# Mutating a minibinder against a Phenylobacterium BLUF protein

The target is a BLUF domain-containing protein from an unclassified Phenylobacterium.

Target sequence: MSSIRRISYASRLSANSGAVSPDVLRDILDASVRNNAKVGVTGMLLCYRGTFLQILEGADSAVEFIYRRVRTDSRHYNLKTLSDQMVSSLSFPKWAMCGKNVTAADDEILAVLSKRSSFNPFDMTGSDALRLLKTVHGIHVRTAGLEGALRVVEI

Starting binder sequence: MSKRLKEYLKLIEELGLNKEELRRDKFDYEEDYEELKKNGDYDKKLGLTKEEVLEVIEYIEKKINE

This is the structural model for those sequences.
């Protein structure tokens, strides 16, 4: 019997200048950590060239509560739900939100992304999204240590 | 009151929304209510009946006026 809801989704960062602003991205991640921690939701966020790929996990009502706010957040647009299912265990149990903005300096992550014909989260299945995010999460935590990951908030 | 409705009211309380955020949430639930008037009595995503969505709206209005 599955008791955890997992939603994966893709979206585009709203950037008036067309460039990803570190300040806007940081504000999004900080808000996600605070809100997710308050309602017992965990997750992972990947941002690459202004495209977000995210997973949220938690109790059904808590995930719905957070996700409806995500759907109406003007800091991103073109939101597409890739997968929405009940699962038996958390993939990111210690992370209210672990976020990674991929830059040209992230050689190992870029190598993972280059194995795809093109990085396009909007065409991913939920299982592809989860696999990618777990891989990026592992690389990010190992290479950046705790300083590179946003604050871990235990549930 | 249903368990699902109680969960939503608790989540609204715990998140500690300011008045602007509460008004935005109220607007979103009002849109859900208007859609339910047109297309049925139950929102599968929220897990709430049309009447329960009204109860959420009323709760938020109360919070705004505190």

All structures and binding outcomes here are computational predictions, and none comes from an assay.

## D28S

How does D28S affect the thermodynamic favourability of binding?

Result: It is predicted to go up. In the binder's second helix, D28 makes a backbone hydrogen bond with target R68. Serine also hydrogen bonds to R68, so a small polar group may suit this spot without needing a charge. This mutant becomes the parent, the design on which the next mutation is made.

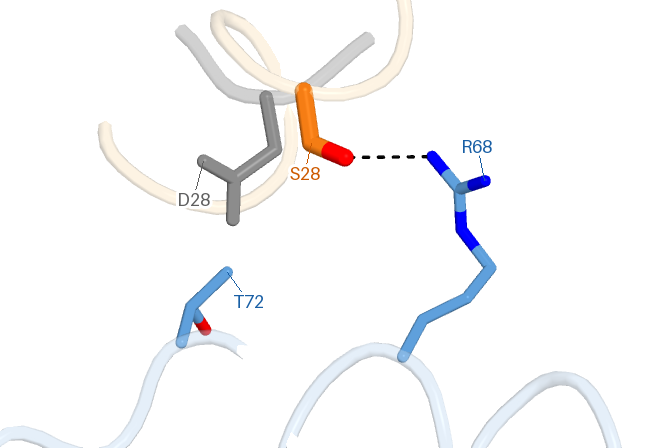
D28S beside target R68 and T72, with the old side chain in gray, the new one in orange and target residues in blue. Each close-up shows one of several predicted models, with close polar atoms joined by dashes; the text follows the consensus of the predictions, so the two can differ.

## S28Y

Is S28Y a help, a hindrance, or neither for binding?

Result: A predicted hindrance. Tyrosine replaces the serine that bonds to target R68, and the mutant cannot be placed reliably on the target. The ring may be too large for a site that accepts aspartate and serine. S28 stays.

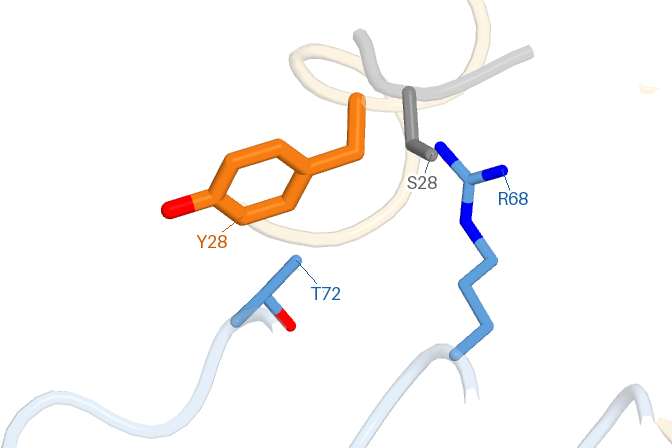
S28Y with target R68 and T72.

## Y29W

What is the binding outcome of Y29W?

Result: Predicted binding is about unchanged. Either ring at this second-helix position rests against target R68. Elsewhere, binder L46 gains contact with target E64 while binder E21 loses a salt bridge to target R69, changes that may offset each other. The parent keeps Y29.

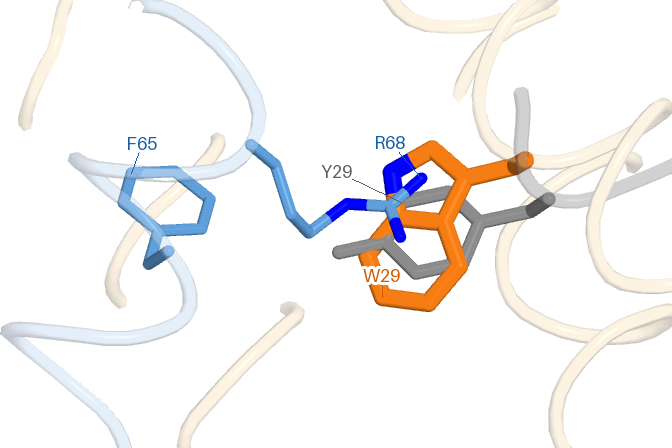
Y29W with target F65 and R68.

## L15M

What does L15M do to the interaction with the target?

Result: It tightens the modelled interaction. In the binder's first helix, L15 lies against target N35, K38, F65 and R69, with a backbone hydrogen bond to K38. Methionine keeps all of this and also reaches target V39. Its longer, flexible side chain probably fits this nonpolar patch more fully. M15 is carried forward.

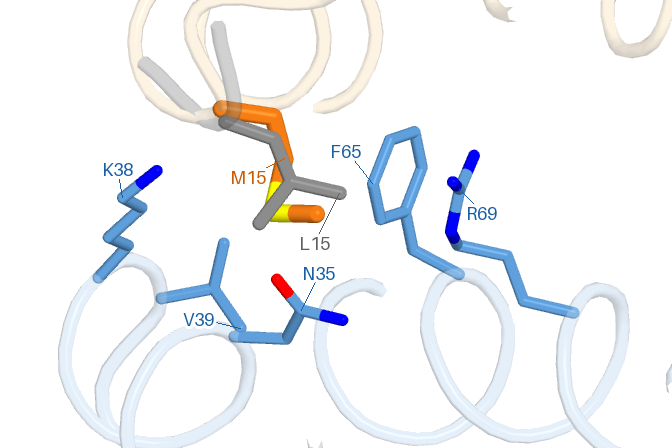
L15M among target N35, K38, V39, F65 and R69.

## E14K

Is the binder improved by E14K?

Result: It appears so in the prediction. Both glutamate and lysine at this first-helix position only graze target K38. The contacts do not explain the gain, since a positive charge near another lysine would not normally help. K14 joins the parent.

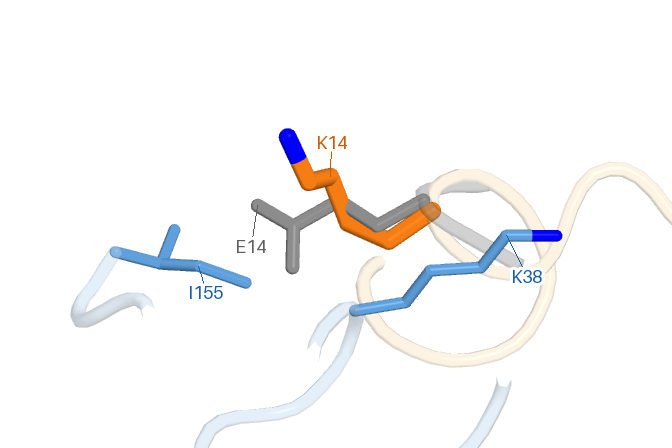
E14K with target K38 and I155.

## Y29W with M15 and K14 in place

How does Y29W affect the favourability of binding in this parent?

Result: It is computed to go down. Tryptophan again takes over tyrosine's contact with target R68, but this time binder L46 loses its packing against that arginine. The larger ring may disturb its neighbours in a way that depends on the rest of the sequence, as the same mutation was neutral earlier. Y29 stays.

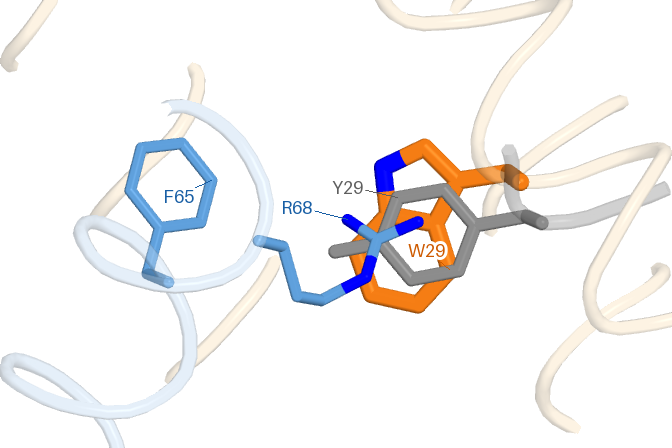
Y29W beside target F65 and R68.

## Y8Q

What is the verdict on Y8Q: help, hindrance, or neither?

Result: A hindrance to predicted binding. Y8, in the binder's first helix, brushes target S61, E64 and F65, while glutamine brushes only S61 and F65. Such light contacts explain little, though the ring may help fill the interface or support the binder's fold. The parent retains Y8.

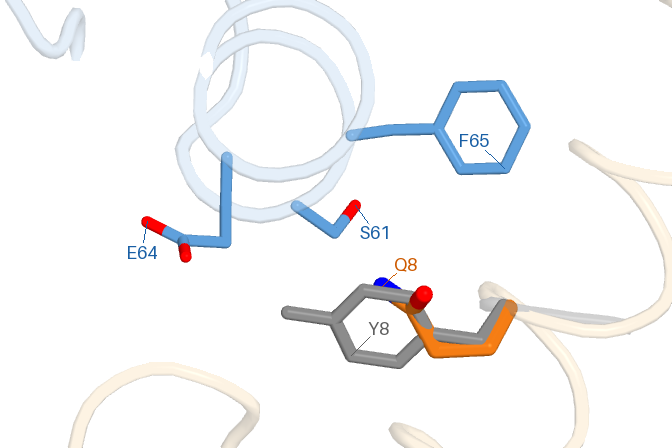
Y8Q with target S61, E64 and F65.

## M15P

How does binding fare with M15P?

Result: Predicted binding is severely impaired. Binder M15 nestles among target N35, K38, V39, F65 and R69, whereas the proline mutant has no dependable bound structure. Proline lacks both methionine's reach and the backbone NH that a helix relies on, so it probably harms packing and helix shape together. M15 stays.

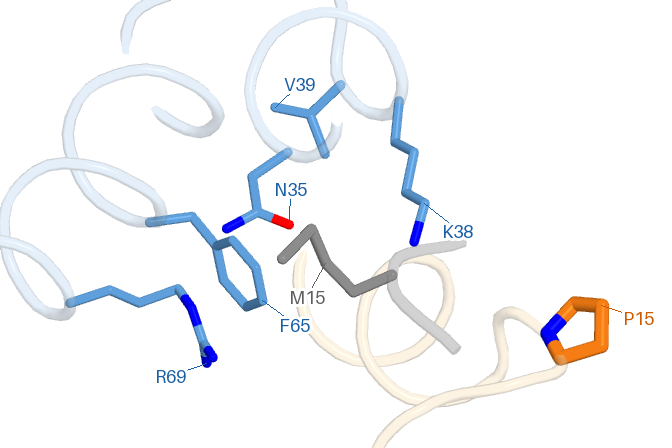
M15P laid onto the parent's pose, with target N35, K38, V39, F65 and R69.

## F27A and D43H

What do F27A and D43H together do to the interaction?

Result: They are predicted to tighten it. Position 27, in the binder's second helix, makes no lasting target contact with either side chain. In the binder's loop, D43 makes none either, but H43 lightly touches target R68.

Elsewhere, binder Y8 settles against target S61, and binder K45 gains a salt bridge to target D84 while trading one like-charged target neighbour, R71, for another, R5. A shift of the loop may be responsible, but neither mutation can be credited alone. Both are carried forward.

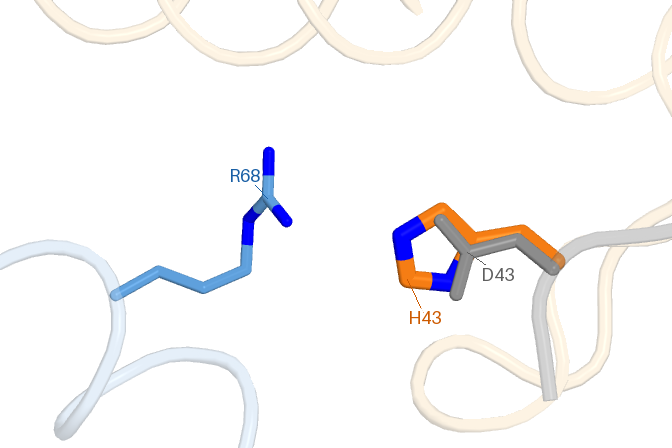
D43H with target R68.

## L46M

Does L46M make this a better binder?

Result: It appears not; modelled binding worsens. L46, in the binder's loop, packs against target R68, while methionine only skims target E64 and R68. Binder Y8 also loses its packing on target S61. The swap that helped at position 15 seems to fit less snugly here, and L46 stays.

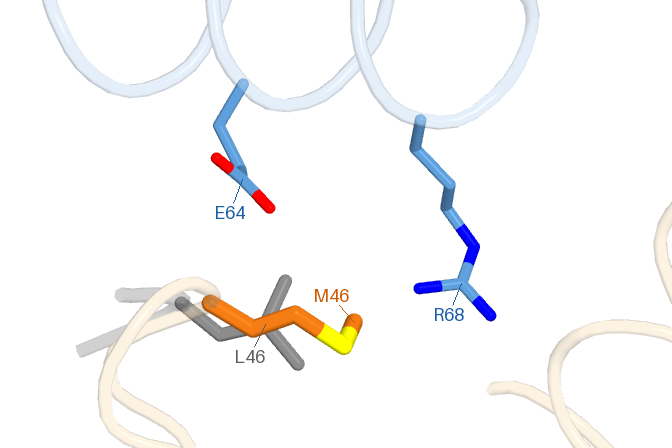
L46M with target E64 and R68.

## D32T

What happens to the favourability of binding with D32T?

Result: It rises in the prediction. Binder D32, in the second helix, forms a salt bridge with target R68, and threonine replaces this with a hydrogen bond. Binder R24 also gains hydrogen bonds to target T72 and the backbone of target R69. These may outweigh both the lost bridge and a new approach of binder R4 to the like-charged target R5. T32 enters the parent.

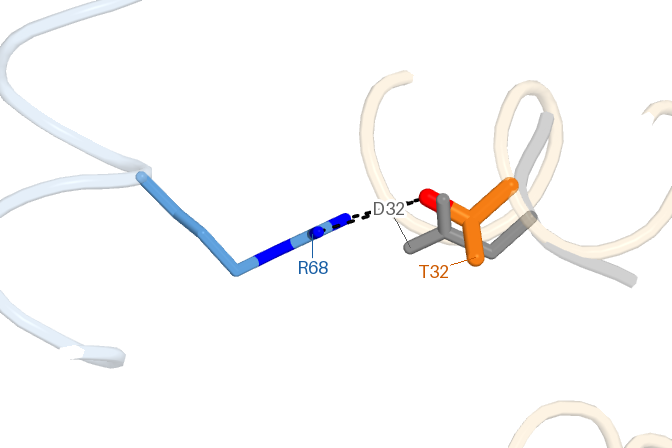
D32T with target R68.

## R4S and E21Y

Do R4S and E21Y together help binding, hinder it, or neither?

Result: They are predicted to hinder it greatly. R4, in the binder's first helix, forms a salt bridge with target D60 and leans on target S61, and serine keeps neither contact. In the second helix, E21Y exchanges a salt bridge to target R69 for packing alone.

Binder E7 and R24 also lose packing against target S61 and T72, respectively. The broken charge pairs are a likely cause, though this mutant cannot separate their effects. Neither mutation is kept.

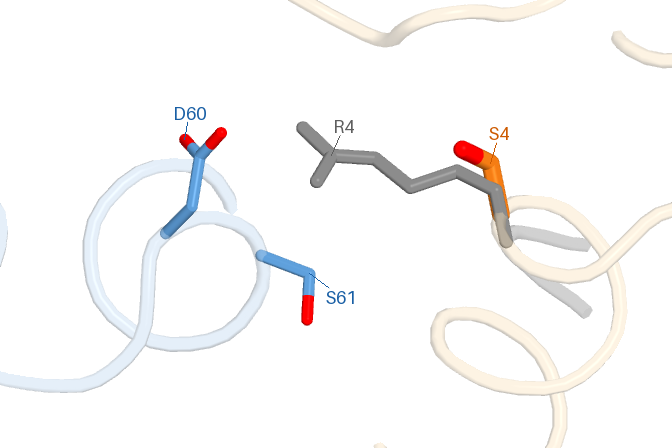
R4S with target D60 and S61.

## R4A

What is the outcome for binding of R4A alone?

Result: Computed binding is sharply impaired. Alanine gives up arginine's hold on target D60 and S61. Binder Y8 also loses packing against target E64, as does binder D25 against target R69. Arginine's contacts seem to be worth far more than any relief from repulsion by target R5, and R4 stays.

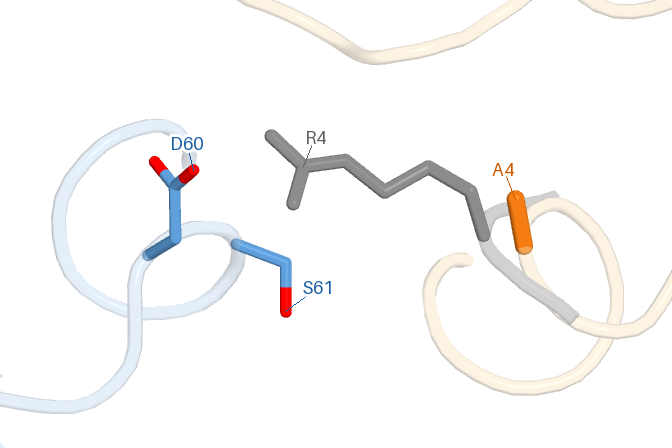
R4A with target D60 and S61.

## E21K

What does E21K do to the interaction?

Result: It loosens the predicted interaction. Binder E21 pairs with target R69, and although lysine still lies against that arginine, attraction gives way to like charges at close range. Binder M15 also loses its backbone hydrogen bond to target K38. The charge reversal is the likely cause, and the parent keeps E21.

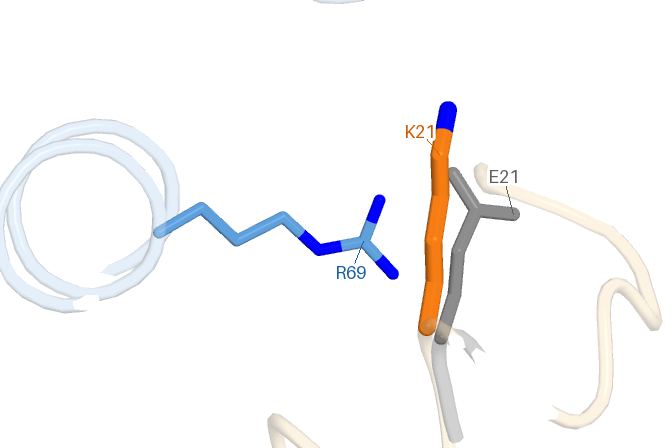
E21K with target R69.

## Y8Q and D25Q

Is the binder improved by combining Y8Q and D25Q?

Result: It appears not; predicted binding is far worse. In the parent, Y8 rests on target S61 and E64, and D25 in the second helix both packs against target R69 and forms a salt bridge with it. The mutant has no trustworthy placement to compare. Y8Q alone hurt an earlier parent, and removing the acid may add to the damage, but D25Q is not tested alone. Both mutations are dropped.

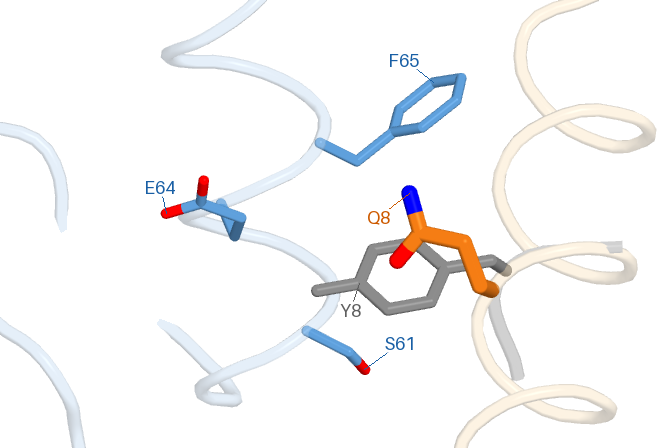
Y8Q laid onto the parent's pose, with target S61, E64 and F65.

## R4K

How is the favourability of binding affected by R4K?

Result: It is essentially unaffected in the prediction. Lysine preserves the salt bridge to target D60 and hydrogen bonds to target S61, where arginine packed. This suggests that either long, positive side chain will serve. With no clear gain, the parent keeps R4.

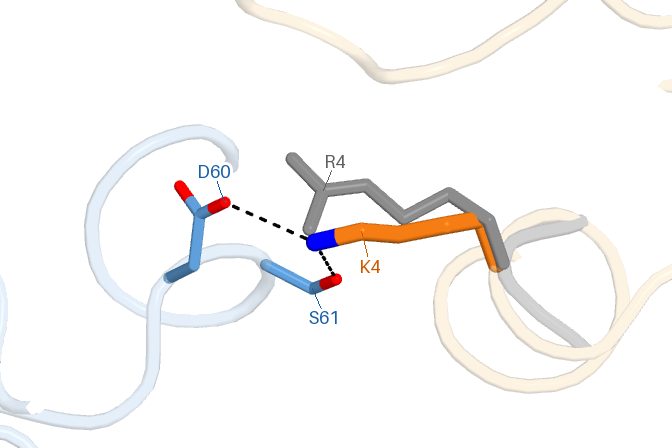
R4K with target D60 and S61.

## R4T

Is R4T a help, a hindrance, or neither?

Result: A hindrance, as modelled. Threonine loses the salt bridge to target D60 and only grazes target S61. That remaining touch might explain why the setback is smaller than with alanine, but neither short, neutral residue replaces the positive charge. R4 stays.

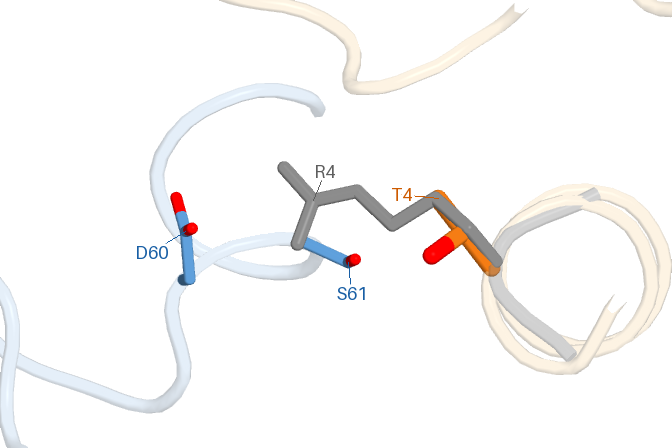
R4T with target D60 and S61.

## What this target wants from a binder

The best design carries E14K, L15M, F27A, D28S, D32T and D43H. It is predicted to bind far better than the starting design, and its interface is modelled with confidence.

Final binder sequence: MSKRLKEYLKLIEKMGLNKEELRRDKASYEETYEELKKNGDYHKKLGLTKEEVLEVIEYIEKKINE

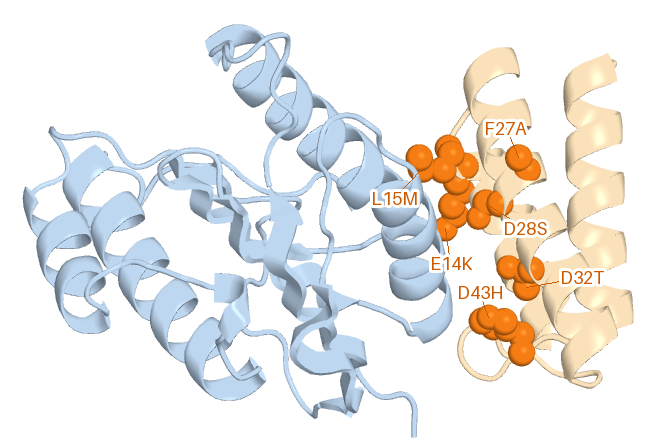
The final complex, with the target in pale blue, the binder in pale orange and side chains that differ from the start as orange spheres.

On the binder's first helix, the predictions favour a long, positive side chain at position 4, arginine or lysine, to pair with target D60. They prefer tyrosine to glutamine at position 8, and methionine to leucine at position 15, against target V39 and F65. Binder L11 and I12 add to that nonpolar patch and binder E7 hydrogen bonds to target S61, although none of these three is varied.

On the second helix, two neighbouring target arginines appear to want different partners. Target R69 pairs with the acids at binder positions 21 and 25, with the clearest evidence for E21, while binder R24 bonds to its backbone. Around target R68, the predictions prefer small hydroxyl side chains to aspartate at binder positions 28 and 32, with binder Y29 and the loop's L46 supplying the packing. They also favour K14 and the A27/H43 pair, for reasons that direct contacts leave unclear.

The predictions argue against short, neutral residues at binder position 4, proline at 15, a positive charge at 21, a bulky ring at 28 and methionine at 46. Tryptophan at 29 is neutral at best.